The target is an anti-sigma factor antagonist from Streptomyces.

Target sequence: MPDRALVVTADHSPSGAVVLRLKGVLDHLTAARFRRTVEEIPLRAESPLVLDMSRLSFCDSVGLTELLLAHRRARTASTSVLLVGVSRELGHLLELTGVDRVLTAGEGPVGGPGDGSRPARE

Starting nanobody (VHH), numbered sequentially along the chain: EVQLVESGGGLVQPGGSLTLSCAASGFTFGIFIMAWYRQAPGKKRELVAYILSDGSANYMKSVKGRFTISRDNAKNSVYLQMNSLRAEDTAVYYCAANQYGSFDPYWGQGTLVTVSS

Structure prediction before any mutation:
């Protein structure tokens, strides 16, 4: 049996965006590995940190905390986290816990997706 | 308003090819991550491929080498070239646009691809 429950691989785009591909489980056992990986990424303003969640099979409350910490780090660096490949189950968890609103709050980049009370699309 | 309109779906034989197109309007196309998802009958919707604003492409393992995602920022369009199609590629294919800082993409209405003898 593999002794790892989470594999994270990083690719850097020509524009400076970083794509982290998560495979496996993000929970209390794997959180430190994920956090260390995020902390080692050189984040730059306007260069997003893209989290590819398409291979993530499970995420618990500790894993959600890691997503929030990555979000805060990105905002400190004047950039943002962008999630792709979020499963129906993970999306539901984000909604139930309210984490989706924290990740989309307008505390970061101006004119971002801001999922606040205002209809930004009007 | 934001609109994503897929086209190019249809019936194709195993081993065949098909090109899907997605025309986008109502947002600043060049700064979005564009993606294709698919949903087979009785299965969960899954990410197939996505492409960053700078053209960097990413693929799920089962389609890598067979599918190519591309974008034309001047035409506000994203494409999925599907080659060597297999029965398991049968699905409704959705165009999606991920806005900066969001995990809840804008969705198109879908286009059906059927791979059958």
């Amino acid at each position: 049996m593999p002794d790892r429950a989470l594999v994270v691989t990083a690719d850097h785009s020509p524009s400076g965006a970083v794509v982290l591909r998560l495979k496996g489980v993000l929970d209390h056992l794997t959180a430190a590995r994920f956090r260390r990986t995020v902390e080692e990424i050189p984040l730059r303003a306007e260069s997003p940190l893209v989290l590819d969640m398409s291979r993530l099979s499970f995420c618990d409350s500790v894993g959600l905390t890691e997503l929030l910490l990555a979000h805060r780090r990105a905002r400190t660096a004047s950039t943002s986290v962008l999630l792709v490949g979020v499963s129906r189950e993970l999306g539901h968890l984000l909604e139930l816990t309210g984490v989706d609103r924290v990740l989309t709050a307008g505390e970061g980049p101006v004119g971002g997706p801001g999922d606040g009370s205002r209809p930004a699309r009007e | 308003e934001v609109q994503l309109v897929e086209s190019g779906g249809g019936l194709v034989q195993p081993g065949g090819s098909l090109t899907l197109s997605c025309a986008a309007s109502g947002f600043t196309f060049g700064i979005f991550i564009m993606a294709w998802y698919r949903q087979a009958p009785g299965k969960k919707r899954e990410l197939v491929a996505y492409i960053l604003s700078d053209g960097s492409a990413n693929y799920m393992k089962s389609v890598k080498g067979r599918f190519t995602i591309s974008r034309d920022n001047a035409k506000n369009s994203v494409y999925l070239q599907m080659n060597s199609l297999r029965a398991e590629d049968t699905a409704v294919y959705y165009c999606a646009a991920n806005q900066y800082g969001s995990f809840d993409p804008y969705w198109g209405q879908g286009t059906l691809v059927t791979v059958s003898s």

All structures and all gains or losses in binding described here are computed, and none has been checked by experiment.

## Step 1: D54N

The first substitution replaces aspartate with asparagine in the binder's CDR2, where D54 hydrogen-bonds to target S13 and to both the side chain and backbone of S15. The predicted effect is strongly negative, and the starting design remains the parent sequence. No reliable binding pose emerges. Since the two side chains are nearly the same size, the site probably needs the carboxylate, whose oxygens both accept hydrogen bonds.

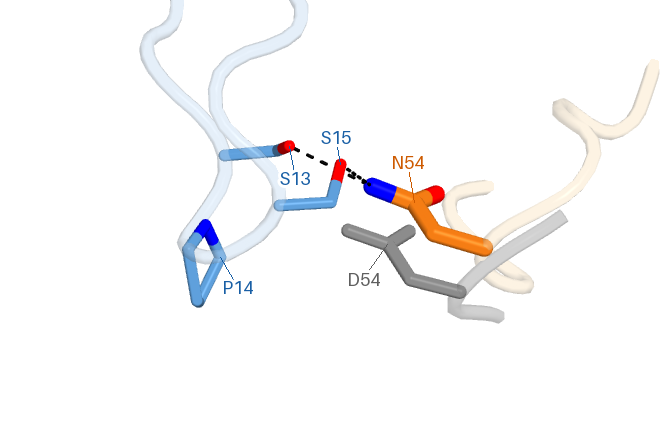
D54N beside target S13, P14 and S15, with the old side chain in gray, the new one in orange and target residues in blue. Dashes in these pictures mark polar contacts in a single prediction; the text follows the consensus of the predictions, so the two can differ.

## Step 2: L52F

Binder L52, also in CDR2, only grazes target S13, A17, V19 and V50. Changing it to phenylalanine has a strongly negative predicted effect, so leucine stays. The variant cannot be placed on the target with confidence. Light contact need not mean spare room, and the rigid ring may simply be too large.

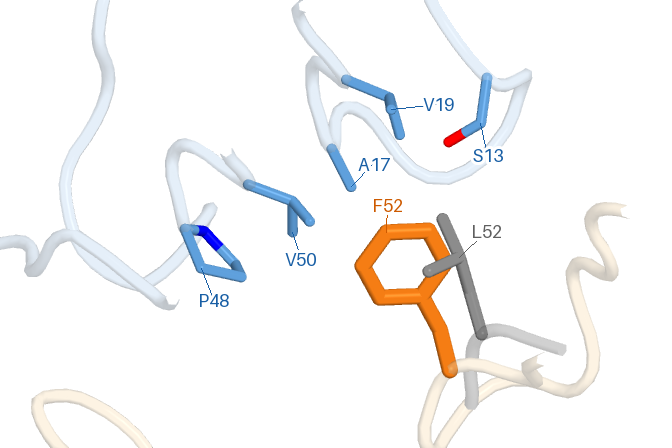
L52F among target S13, A17, V19, P48 and V50.

## Step 3: D54I/Y100N

This step replaces both D54, the partner of target S13 and S15, and the CDR3 residue Y100, which rests against target P48, S80 and P109. The predicted effect is strongly negative, and neither substitution is kept. No dependable pose is found. Isoleucine cannot make the aspartate's hydrogen bonds, a plausible cause given step 1, although Y100N may contribute.

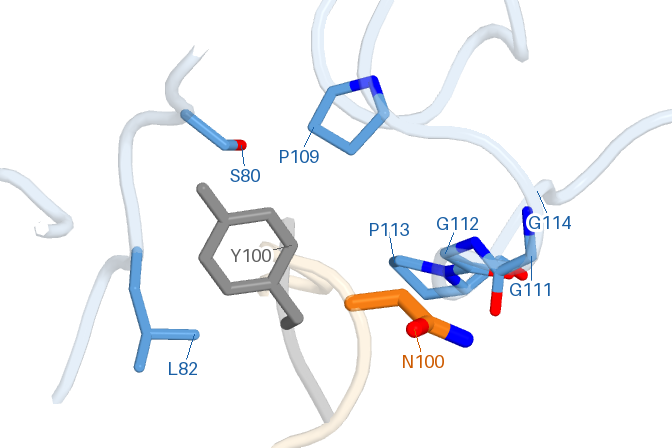
Y100N, with the variant laid onto the earlier design's pose, near target S80, L82 and P109.

## Step 4: N98L

In CDR3, leucine replaces N98, which hydrogen-bonds to the backbone of target L83. The predicted effect is neutral, leaving the parent sequence as it is. The leucine lies against target V84, and this nonpolar contact may roughly repay the lost hydrogen bond.

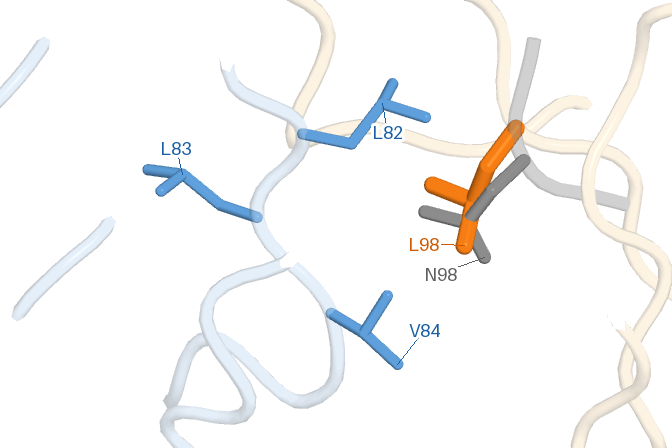
N98L alongside target L82, L83 and V84.

## Step 5: G101R

G101 in CDR3 makes only faint contact with target V81, L82, L103 and T104. With arginine in its place the predicted effect is positive, and G101R enters the parent sequence. The new side chain leans on target T104. No salt bridge appears, so the gain may come from added contact or from a less flexible loop.

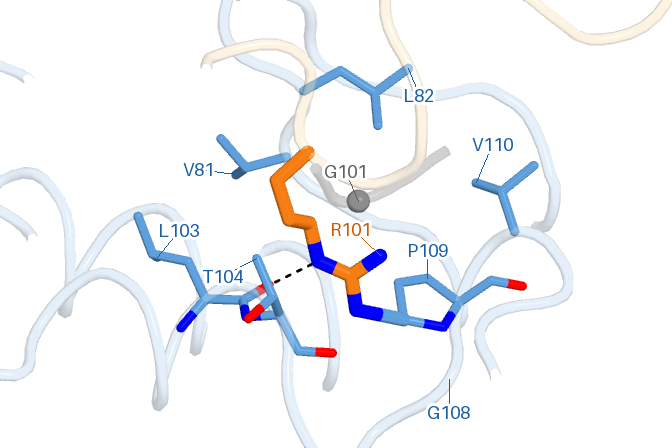
G101R with target V81, L82, L103, T104 and G108.

## Step 6: F103M

Methionine replaces the binder's F103, a CDR3 residue seated against target L83, V86, L94 and D100. The predicted effect is negative, and phenylalanine is retained. Methionine still meets target L83 and D100 and reaches L103, but it gives up V86 and L94. A slender, flexible chain may fill this largely hydrophobic patch less well.

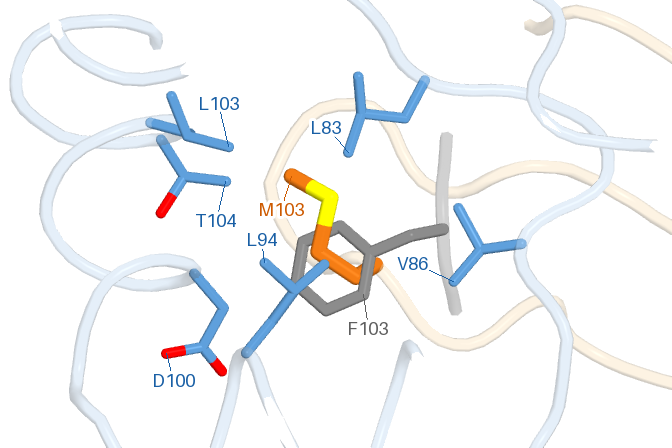
F103M amid target L83, V86, L94, D100 and L103.

## Step 7: S56H/F103V

Here histidine replaces S56 of CDR2, which skims target S13 and P14, while valine replaces F103 on the patch around target L83 and L94. The pair is neutral in predicted effect and is not carried forward. H56 contacts target S13, V103 retains only target L94, and binder Y50 gains target V19. Gains in CDR2 may offset losses in CDR3, but the two substitutions cannot be judged separately.

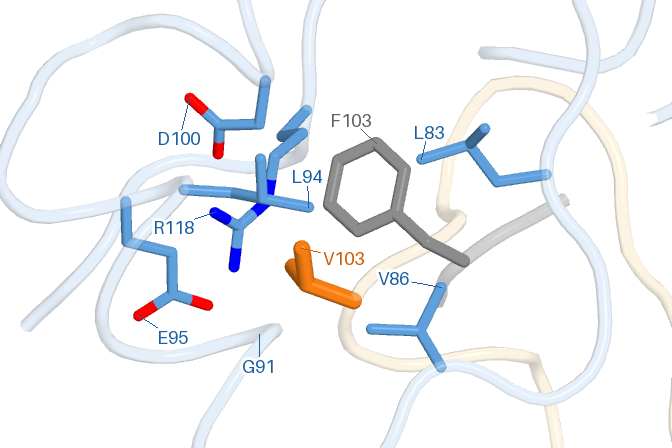
F103V near target L83, V86, G91, L94 and D100.

## Step 8: Y50L

Y50 in CDR2 hydrogen-bonds to target D52 and lies against both D52 and V84. Substituting leucine makes no appreciable difference to predicted binding, and tyrosine stays.

The pose shifts, with L50 meeting target V19. In the binder's framework, Y37 gains a hydrogen bond to target D52 and contact with S54, and the L47 backbone bonds to target R21. Binder I33 loses target V50 and binder K44 loses its salt bridge to target E89, but binder R45 also escapes the like charge of target R88. These changes appear to cancel.

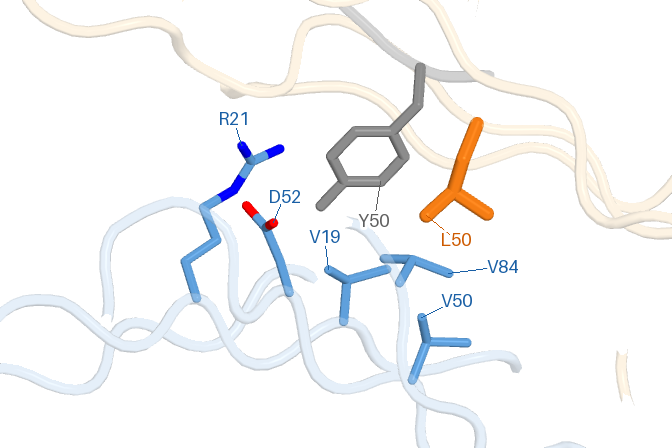
Y50L facing target V19, R21, V50, D52 and V84.

## Step 9: F103A

Alanine removes the ring with which binder F103 touches target L83, V86, L94 and D100. The predicted effect is negative, so the parent sequence stands. The binder shifts, and the remaining methyl group scarcely reaches target G91 and D100. The patch seems to need more nonpolar bulk than alanine supplies.

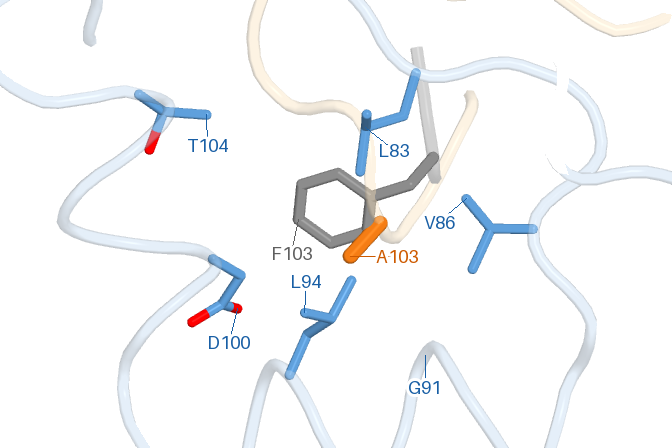
F103A with target L83, V86, G91, L94 and D100.

## Step 10: I33V/D54E

One substitution shortens I33 in CDR1, which contacts target V50, L82 and V84, and the other lengthens D54 at target S13 and S15. Together they have a negative predicted effect and are set aside. In an altered pose, V33 holds only target L82. E54 bonds to target S13 and still touches S15, but no longer hydrogen-bonds to it. Glutamate may be too long for this site, though the pair does not isolate its effect.

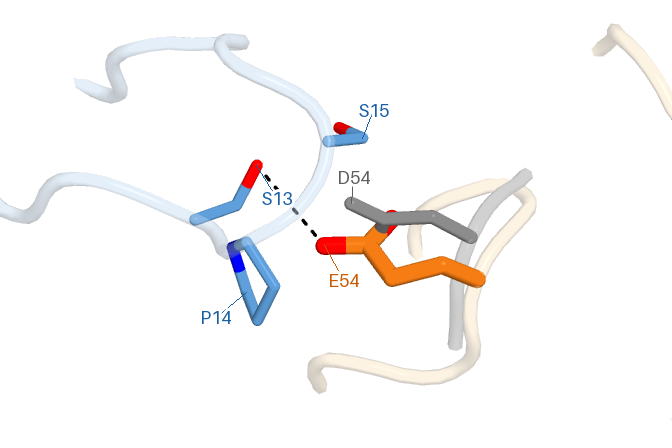
D54E next to target S13, P14 and S15.

## Step 11: N58E

Glutamate replaces N58, a CDR2 residue that hydrogen-bonds to target R21. The predicted effect is negative, and asparagine is kept. The pose moves, and E58 forms a salt bridge with target R21 but also sits near target D11. Repulsion from that aspartate, along with the cost of stripping water from a charge, may outweigh the new pairing.

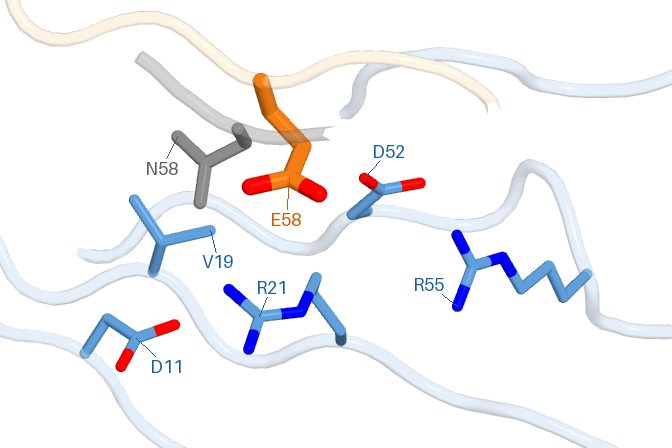
N58E near target D11, R21, D52 and R55.

## Step 12: D104R

D104 in CDR3 has no lasting contact with the target, and arginine reverses its charge. The predicted effect is positive, so D104R joins the parent sequence. R104 lies along target E95, a helix residue, and forms a salt bridge that probably accounts for much of the gain. The pose also adjusts, bringing binder Y100 onto target L82 and parting binder R45 from target R88.

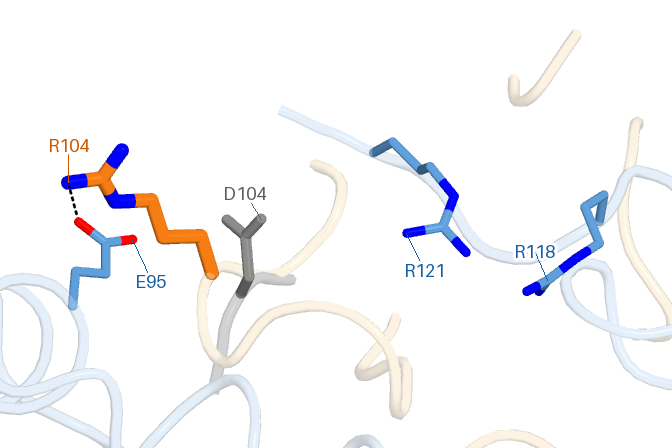
D104R with target E95, R118 and R121.

## Step 13: Y100T

Binder Y100 now contacts target L82, G108 and P109. Exchanging it for threonine has a neutral predicted effect, and the parent sequence keeps tyrosine. In a shifted pose, T100 retains only target L82, which suggests that the ring's contacts with the target loop add little.

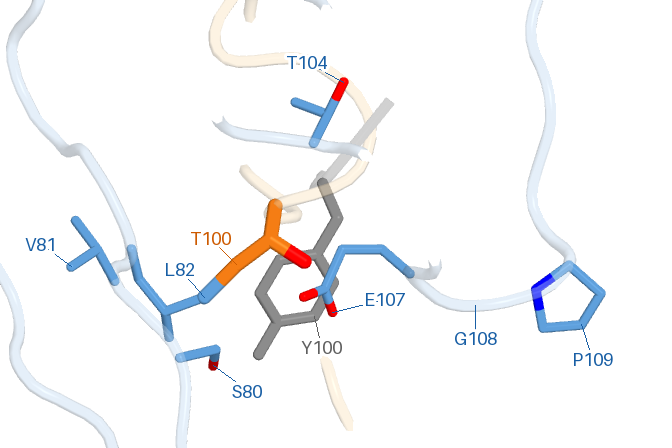
Y100T beside target S80, L82, G108 and P109.

## Step 14: Y100S/R101T

Two CDR3 neighbors change together: Y100, on target L82, G108 and P109, and R101, now only brushing target T104, P119 and A120. The predicted effect is negative, and both substitutions are dropped. The binder repositions, leaving S100 in marginal contact with target S80, V81, L82 and E107. T101 bonds to the backbone of target L103 and touches E107. Looser packing at target L82 or removal of the arginine could each be responsible.

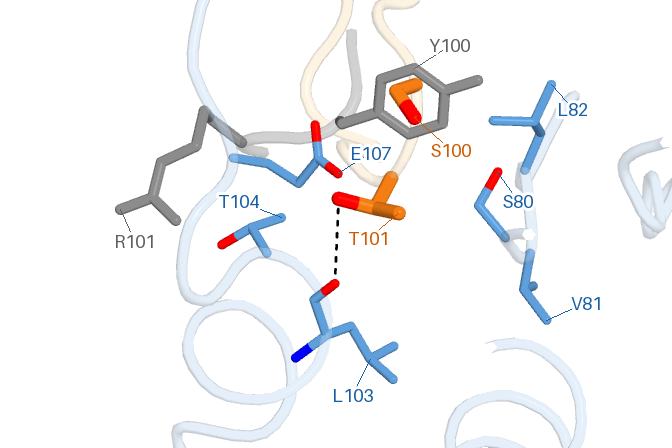
Y100S/R101T, with the old binder laid onto the new pose, near target S80, L82, L103, T104 and E107.

## Step 15: F103I

Isoleucine takes the place of binder F103 against target L83, V86, L94 and D100. The predicted effect is positive, and the substitution is carried forward. I103 keeps target L83, L94 and D100 and trades V86 for G91, while binder L52 settles onto target V19. Shape seems to matter more than aromaticity here: isoleucine is larger than alanine or valine and less flexible than methionine, although those were tried in an earlier parent sequence.

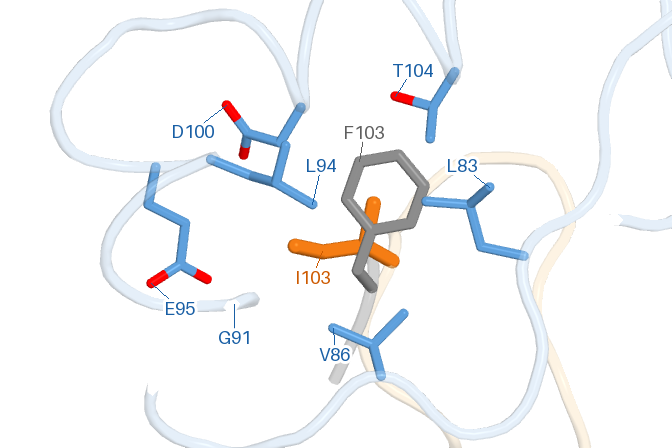
F103I among target L83, V86, G91, L94 and D100.

## Step 16: P105A

P105 in CDR3, which makes no persistent contact with the target, becomes alanine. The predicted effect is strongly negative, and proline remains. Alanine makes no steady contact either, so direct interactions do not explain the result.

The pose changes, however. Binder L52, Y100 and I103 lose target V19, P109 and G91, respectively, while binder L47 gains target G85 and binder R101 gains target S80. Proline may hold CDR3 in a shape that positions the other residues.

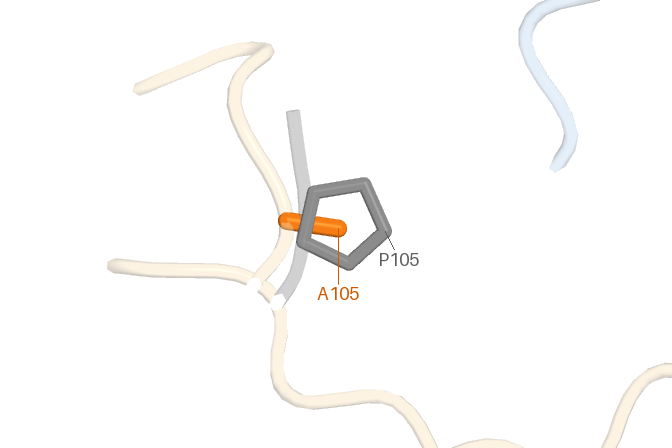
P105A, with no target residue close enough to be drawn.

## Step 17: Y100T

Threonine again replaces Y100, which still touches target L82, G108 and P109, this time in a binder carrying I103. The predicted effect is neutral, and the parent sequence is unchanged. As before, T100 keeps only target L82, apparently enough to stand in for tyrosine.

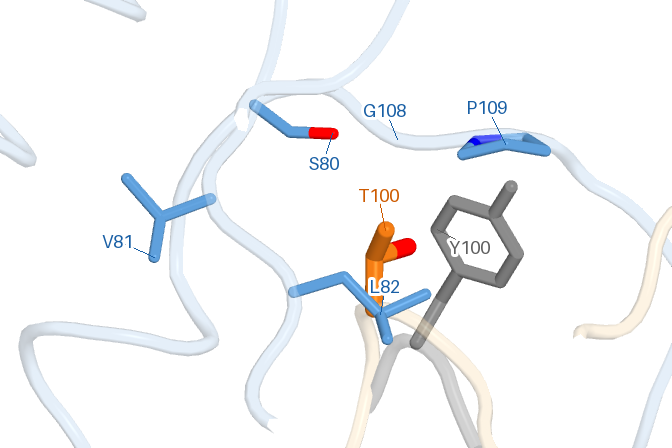
Y100T near target S80, V81, L82, G108 and P109.

## Step 18: I33V/Y100T

This step trims both binder I33, on target V50, L82 and V84, and binder Y100, on target L82, G108 and P109. The combination has a positive predicted effect and becomes the parent sequence. V33 contacts target L82, and T100 contacts target S80 and L82.

Because Y100T alone is neutral in the same background, adding I33V makes the difference, although it may depend on the threonine. The two smaller side chains perhaps fit together better around target L82. This also points to D54E as the likelier liability in step 10.

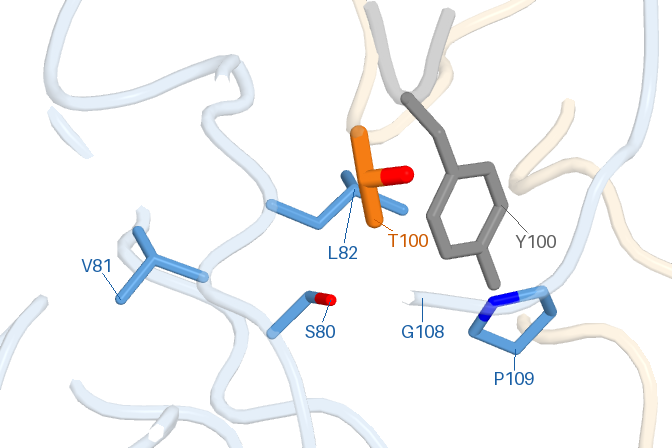
Y100T alongside target S80, V81, L82, G108 and P109.

## Step 19: N98L

Leucine once more replaces binder N98, which now rests on target V84. The predicted effect is strongly negative, and asparagine stays. L98 also touches target V84, while binder L52 loses target V19, a change that hardly explains so large a drop. The same substitution is neutral in step 4, so the remodelled CDR3 and its surroundings may have become less tolerant.

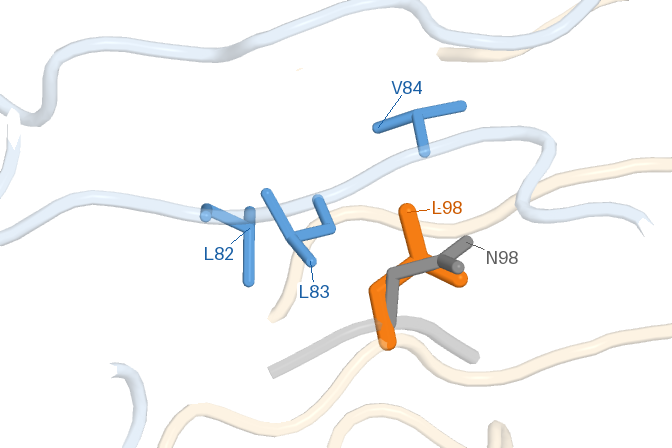
N98L next to target L82, L83 and V84.

## What the target favors

The best design is that of step 18, which carries I33V/Y100T/G101R/F103I/D104R and is predicted to bind far better than the start, with a confidently modelled interface.

Final sequence: EVQLVESGGGLVQPGGSLTLSCAASGFTFGIFVMAWYRQAPGKKRELVAYILSDGSANYMKSVKGRFTISRDNAKNSVYLQMNSLRAEDTAVYYCAANQTRSIRPYWGQGTLVTVSS

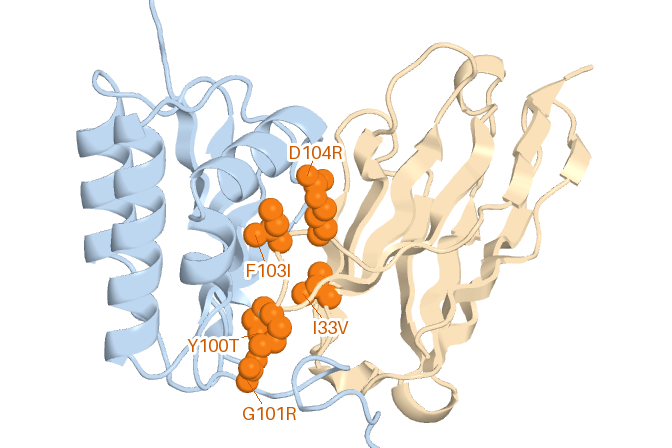
The final complex, with the target in pale blue, the binder in pale orange and the side chains that differ from the start as orange spheres.

In CDR2, the predictions favor aspartate at 54 to hydrogen-bond with target S13 and S15, leucine at 52 against target V19, and uncharged asparagine at 58 for target R21. Binder Y50 bonds to target D52, though leucine does about as well in a different pose. The framework also takes part, with Y37 bonding to the backbone of target G85 and K44 pairing with target E89.

Around target L82, the predictions favor compact, branched side chains, with valine at binder position 33 accompanying threonine at 100. Elsewhere in CDR3 they favor arginine over glycine at 101, isoleucine at 103 for the patch around target L83 and L94, and arginine at 104 opposite target E95.

The binder changes they argue against are replacing D54, putting a bulky ring at 52, adding a negative charge at 58, and using a very small or flexible side chain at 103. They also favor keeping N98 once the other substitutions are in place, and keeping P105 even though it has no steady contact with the target.